Biochemist: The target is a bacterial DUF1858 domain-containing protein, with this sequence: MIQIITANKQETTPVPNNEYNITKDTHIGGLLKEYPYLKDFLISLSPKFEKLNSPFFKTMAGVATLEMISARGGFQVLDLIDKIVEEINRKQG

The starting minibinder is: QSFRERQRRAIRRAAKAVAEAYGLSEEQRRELKRRLMRVLEETLRRGEYARVFSNLSNAVERYLEEVLN

In silico complex, binder last:
């Protein structure tokens, strides 16, 4: 039933471990506060994320969504979310 | 409060933080803020809401390149 969001991509597979409620509208600042290790993880995915250390990013983190961040890094937002959830599971599983 | 207004408030804070971090003058801070506001409005006019963060980030980098050599 919940799988009706499958129209977006080949993300038709349920993501049962998205119990963390991470969506395209999640703000990166809150996410990094909860899971601080994600900053280095994101930088490892793309050099374009190195700017997460900048003063500009620090002030924008409260209004920058994962959708906006994924666009900066050249990712499809659902792919980025999958990678984030996988990393959280790896670190806390 | 609208998406535009939240972004505008964030821009004011960002211009201040960048200016403090790089030792920019008050005139330079105001110019950075003006450039970021223009980029925001252009991005919103094009309907490219997901690009706002990226376009603002690029504008900050371009400005710093201009003023810091």

Structural biologist: The structures and all effects on binding are computed predictions, best read as plausible guesses, since none has been measured.

Biochemist: What does Q7R do in the binder's first helix?

Structural biologist: It is predicted to be severely damaging. Q7 rests against the target's V63, but with arginine the binder has no reliable placement. A positive charge may be unwelcome beside that nonpolar side chain.

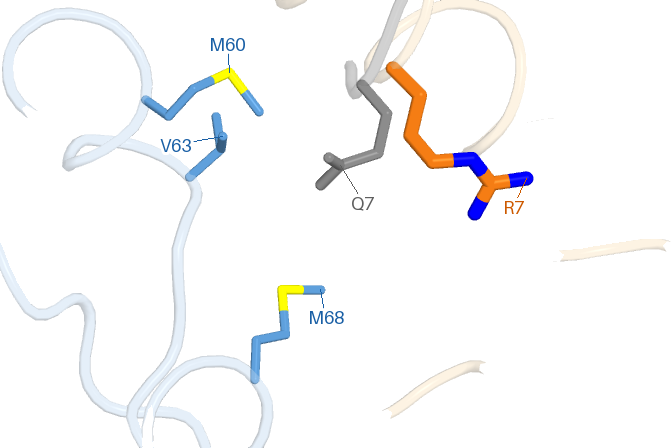
Q7R near target M60, V63 and M68, with the old side chain gray, the new one orange and target residues blue. Here and below, any dashes link polar atoms that lie close in one sampled model; the description keeps to bonds found in a majority of the models.

Biochemist: And F3V/A17I, in the same helix?

Structural biologist: Heavy damage is predicted for this pair. F3 lies against target M68, and A17 only grazes target P55 and T59. The mutant's position is uncertain. Valine might fall short of the methionine, or isoleucine might crowd its neighbors, but the effects cannot be separated.

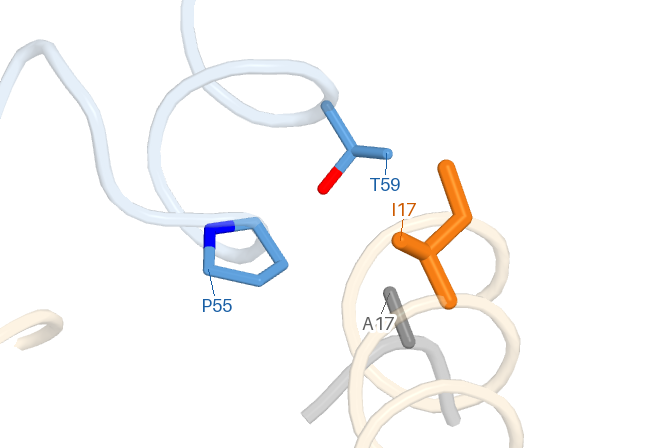
A17I beside target P55 and T59.

Biochemist: How does F3L fare alone?

Structural biologist: It is predicted to be very damaging. The contact between F3 and target M68 gives way to an unresolved binding arrangement. Leucine is hydrophobic too, so I infer that the ring's shape or reach matters. Aromatic faces often pair well with methionine sulfur.

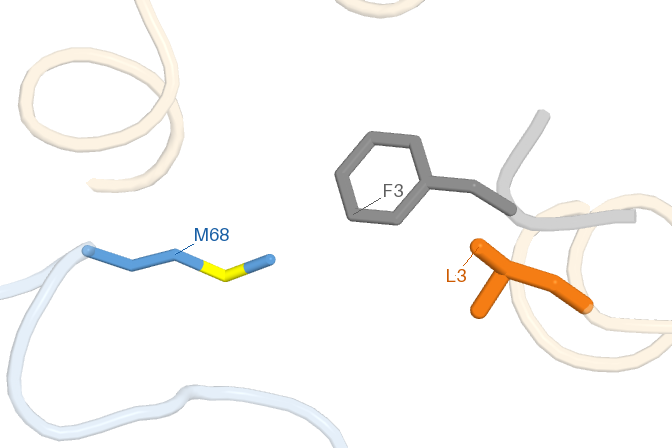
F3L with target M68.

Biochemist: What about Q7H/L56I?

Structural biologist: That mutant is also expected to be badly damaging. In the incumbent, the best design so far, Q7 meets target V63 and L56, in helix three, meets target F56. Afterward, no docking is trustworthy. Isoleucine branches nearer the backbone and could fit the ring poorly, though histidine may be equally responsible.

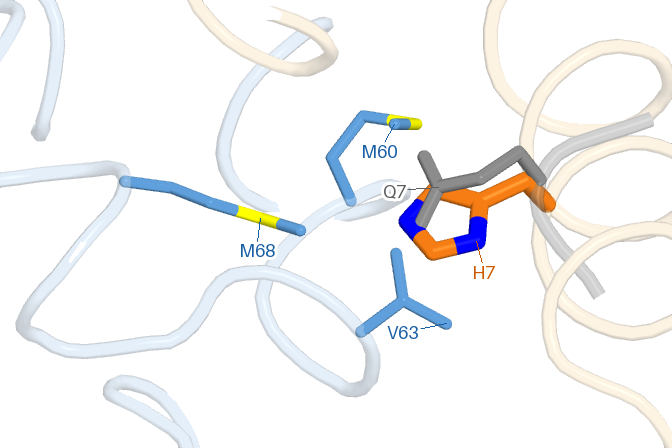
Q7H among target M60, V63 and M68.

Biochemist: What happens with A10V?

Structural biologist: The prediction is that it is damaging. Valine keeps alanine's contacts with target M60 and V63, but the binder's A14 loses touch with M60. The extra bulk may prop the first helix away from the target.

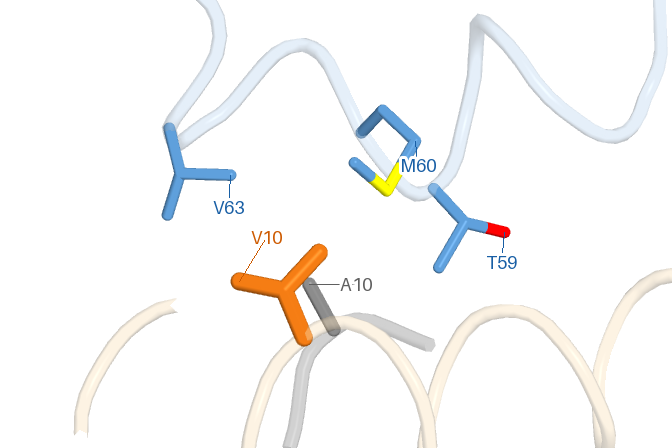
A10V alongside target T59, M60 and V63.

Biochemist: And A17M, further along that helix?

Structural biologist: It comes out as damaging in the prediction. Alanine skims target P55 and T59, while the methionine mutant cannot be placed with confidence. A light contact need not mean there is room for a longer side chain.

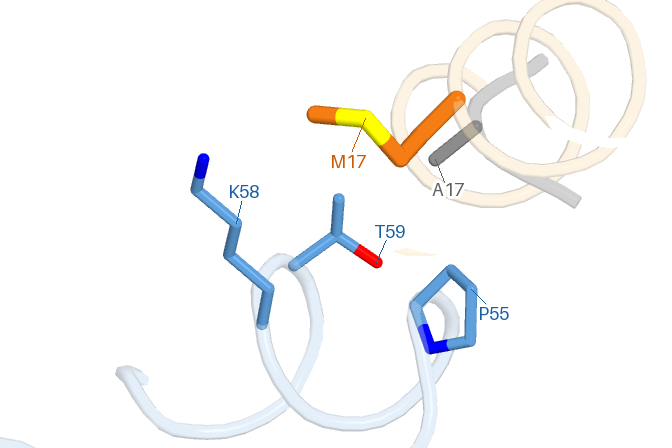
A17M near target P55, K58 and T59.

Biochemist: What does A21E do?

Structural biologist: It is predicted to be tolerated, with no real change, so the incumbent keeps alanine. Both residues lean on target P55. Glutamate can presumably offer its methylene groups to the proline while its charge stays in water.

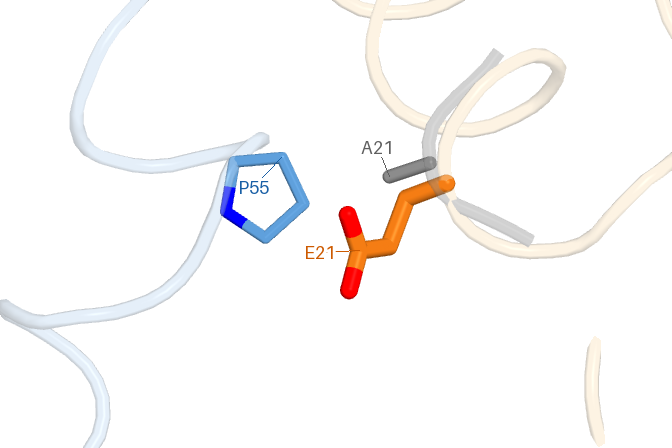
A21E next to target P55.

Biochemist: How about A17W/Y22L?

Structural biologist: Together they are predicted to be highly damaging, and the complex becomes ill defined. Tryptophan is very large for a spot where alanine just brushes target P55 and T59. The binder's Y22 has no consistent target contact, but replacing it could affect the fold, so the cause stays open.

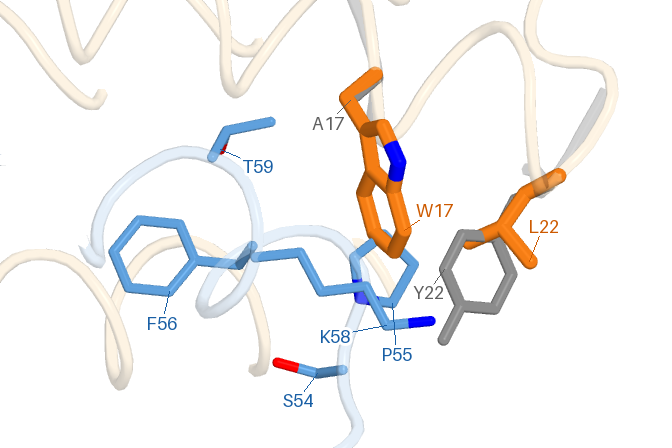
A17W/Y22L laid onto the earlier design's pose, with target S54, P55, F56, K58 and T59.

Biochemist: What comes of F3Y/A14S?

Structural biologist: A damaging effect is predicted. F3 touches target M68, and A14 sits against target F56 and M60; with both replaced, the binder's placement is doubtful. Each mutation adds a hydroxyl at a nonpolar contact, and either could be costly to bury without a hydrogen-bond partner.

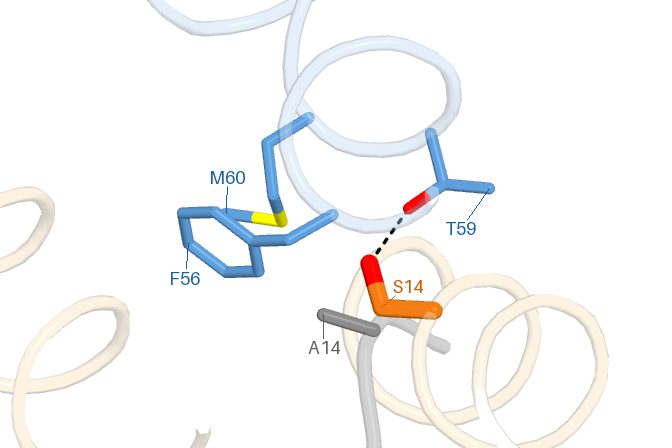
A14S with target F56, T59 and M60.

Biochemist: And A17W/N58Y?

Structural biologist: This combination is predicted to be strongly damaging. Tryptophan again replaces the alanine near target P55 and T59, while tyrosine replaces an asparagine that hydrogen-bonds to target R72. No dependable arrangement emerges. Every mutant enlarging position 17 has fared worse, which suggests crowding, although only methionine appears alone.

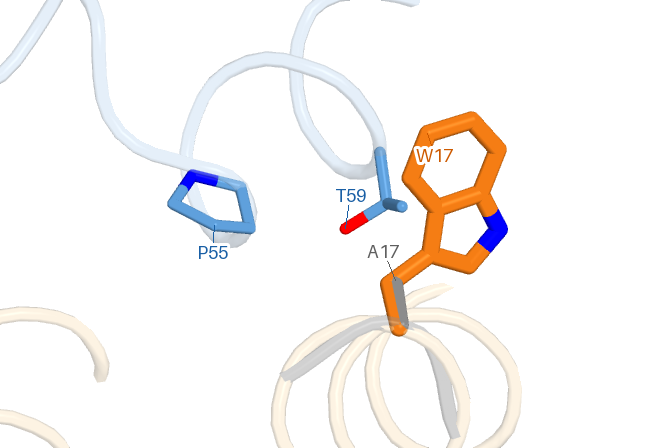
A17W laid onto the earlier design's pose, beside target P55 and T59.

Biochemist: What about L56K/E61N, both in helix three?

Structural biologist: Major damage is the predicted result. The incumbent's L56 nestles against target F56, and its E61 forms salt bridges with target K51 and R72. The mutant finds no convincing position. It brings a charge to a hydrophobic contact and removes an acid from between basic residues, and either could hurt.

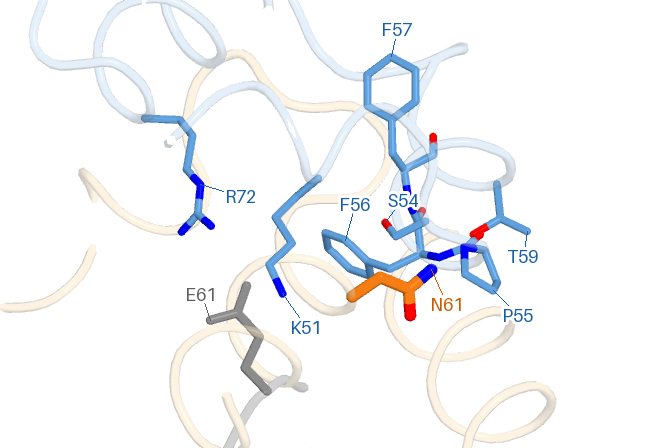
E61N laid onto the earlier design's pose, with target K51, S54, P55, F56, F57, T59 and R72.

Biochemist: What is the effect of R51S on the binder?

Structural biologist: It is predicted to be damaging. Arginine donates a hydrogen bond to the backbone of target A71, whereas serine makes no lasting contact. The binder's A10 also loses target V63, and its A14 loses target M60. Those distant changes suggest a shifted binder, so the missing bond may not be the whole explanation.

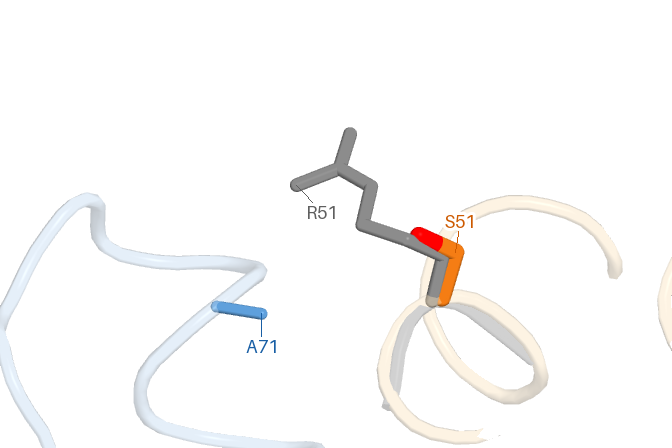
R51S near target A71.

Biochemist: And F53L, in the same helix?

Structural biologist: That is predicted to be highly advantageous, and the mutant becomes the incumbent. Phenylalanine sits among target F56, F57, M60, A64, M68, I69 and R72. Leucine keeps the contacts with F56, M60, A64, M68 and I69, but gives up F57 and R72. The contacts alone don't explain the gain; perhaps a smaller, more adaptable side chain seats better in this hydrophobic hollow.

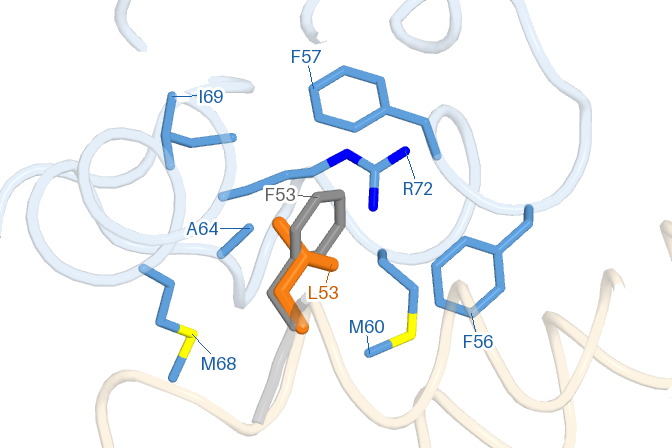
F53L amid target F56, F57, M60, A64, M68, I69 and R72.

Biochemist: With L53 in place, what does Q7W/S57A do?

Structural biologist: The pair is predicted to be advantageous, and both are carried forward. In the F53L design, Q7 touches target V63 and hydrogen-bonds to its backbone. Tryptophan trades that bond for broad contact across target M60, V63, A64 and M68. Alanine at 57 stays against target F56 but drops serine's hydrogen bond to target R72.

Elsewhere, the binder's N58 regains its bond to R72, and its R13 meets target T59, while its A10 loses V63 and its A14 loses M60. Covering more nonpolar surface plausibly helps, but neither mutation can be credited alone.

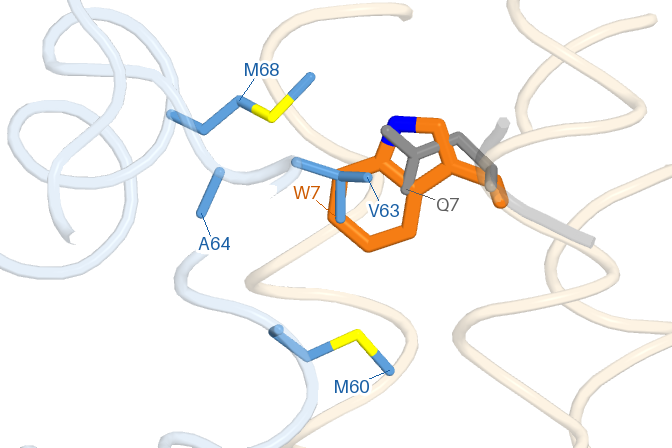
Q7W with target M60, V63, A64 and M68.

Biochemist: How does A50I do on that background?

Structural biologist: The prediction has it tolerated, about level with the incumbent, and it is not kept. Isoleucine touches target E67 just as alanine does. A larger hydrocarbon probably has little to gain beside a charged residue.

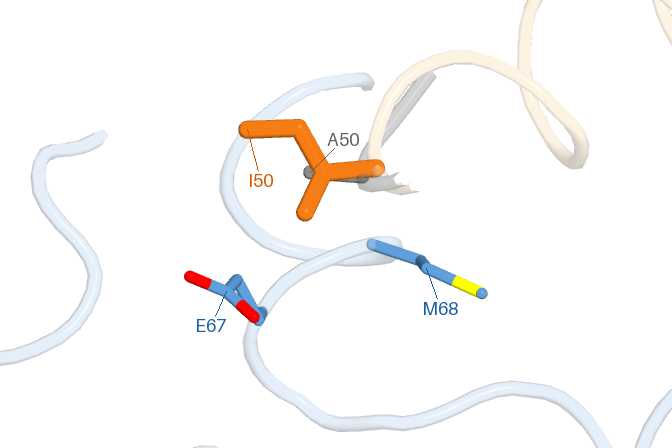
A50I beside target E67 and M68.

Biochemist: What about Y49M/E61Q?

Structural biologist: It is predicted to be damaging. At binder position 49, tyrosine and methionine both make only glancing contact with target M68. At 61, glutamine loses the salt bridges to target K51 and R72, retaining just a faint touch on K51. Lost charge pairing is the likelier cause, though Y49M may contribute.

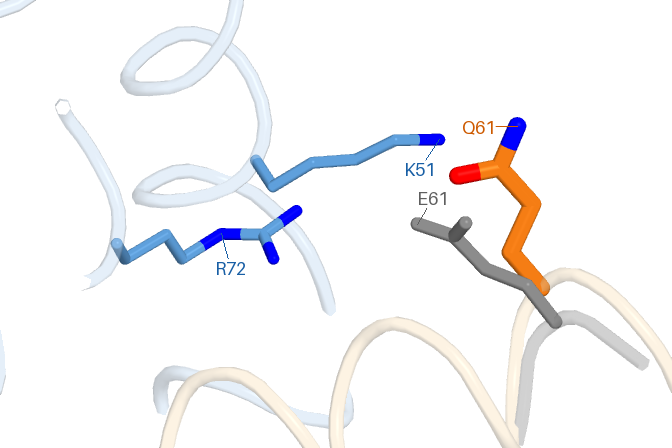
E61Q with target K51 and R72.

Biochemist: And R51L/N58D?

Structural biologist: This mutant is predicted to be advantageous and takes over as the incumbent. Leucine gives up arginine's hydrogen bond to the backbone of target A71 and merely brushes that residue. Aspartate turns asparagine's hydrogen bond with target R72 into a salt bridge.

Both mutations make the binder less positive near a basic patch, which may help, but their shares are unknown. The bond to A71 is evidently dispensable here. Leucine favors helices more than serine does, which might partly explain the contrast with R51S.

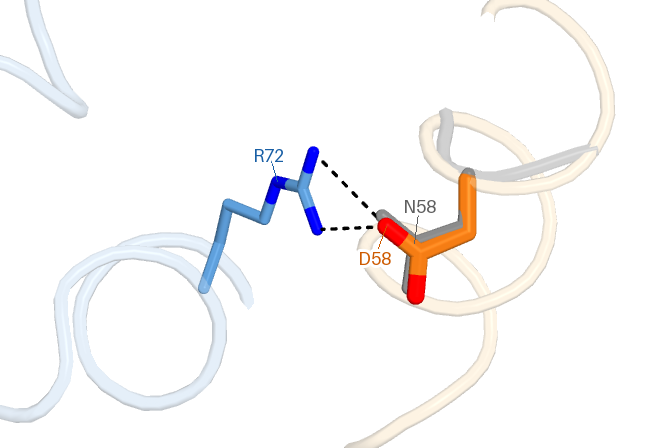
N58D next to target R72.

Biochemist: What does K16R/A50I do?

Structural biologist: It is predicted to be tolerated, with no clear gain, so neither mutation is adopted. Neither lysine nor arginine at 16 holds a contact with the target, and isoleucine at 50 again meets target E67 as alanine does. The binder's R6 gains a hydrogen bond to the backbone of target G62, without evident benefit.

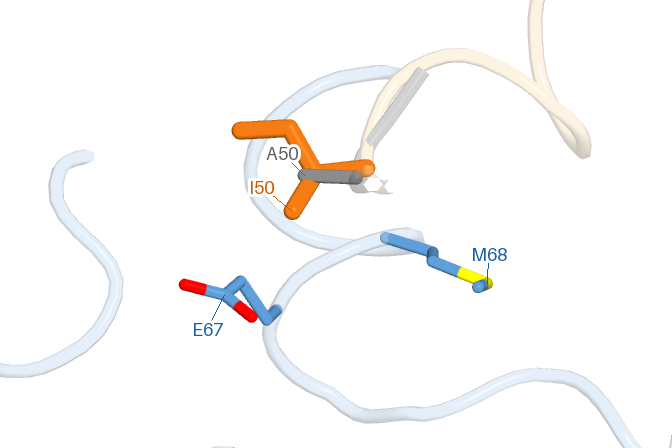
A50I with target E67 and M68.

Biochemist: Which design is best overall?

Structural biologist: The one carrying Q7W/R51L/F53L/S57A/N58D. It is predicted to be far better than the start, with a confidently modelled interface.

Its sequence is: QSFRERWRRAIRRAAKAVAEAYGLSEEQRRELKRRLMRVLEETLRRGEYALVLSNLADAVERYLEEVLN

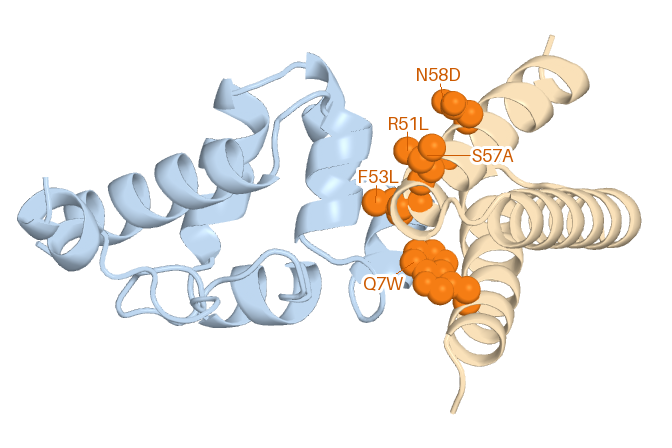
The whole final complex, with the target pale blue, the binder pale orange and side chains that differ from the start as orange spheres.

Biochemist: So what does this target want from a binder?

Structural biologist: The predictions favor a close hydrophobic fit from the binder's first and third helices. Leucine is preferred to phenylalanine at 53, among target F56, F57, M60, A64, M68 and I69. Phenylalanine at 3 covers target M68, and tryptophan at 7, introduced together with A57, spans target M60, V63, A64 and M68. The binder's A14, V18, L56, A57 and V60 give target F56 a nonpolar surround.

Beside that patch, the predictions favor acids: the binder's D58 pairs with target R72, and its E61 with target K51 and R72. The binder's S54 adds a hydrogen bond to R72. Positions 21 and 50 accept the larger residues tried, without gain.

They disfavor extra bulk at binder positions 10 and 17, leucine at 3, arginine at 7 and serine at 51. Replacing L56, adding a hydroxyl at 14 or neutralizing E61 also looks risky, although those warnings rest on paired mutations.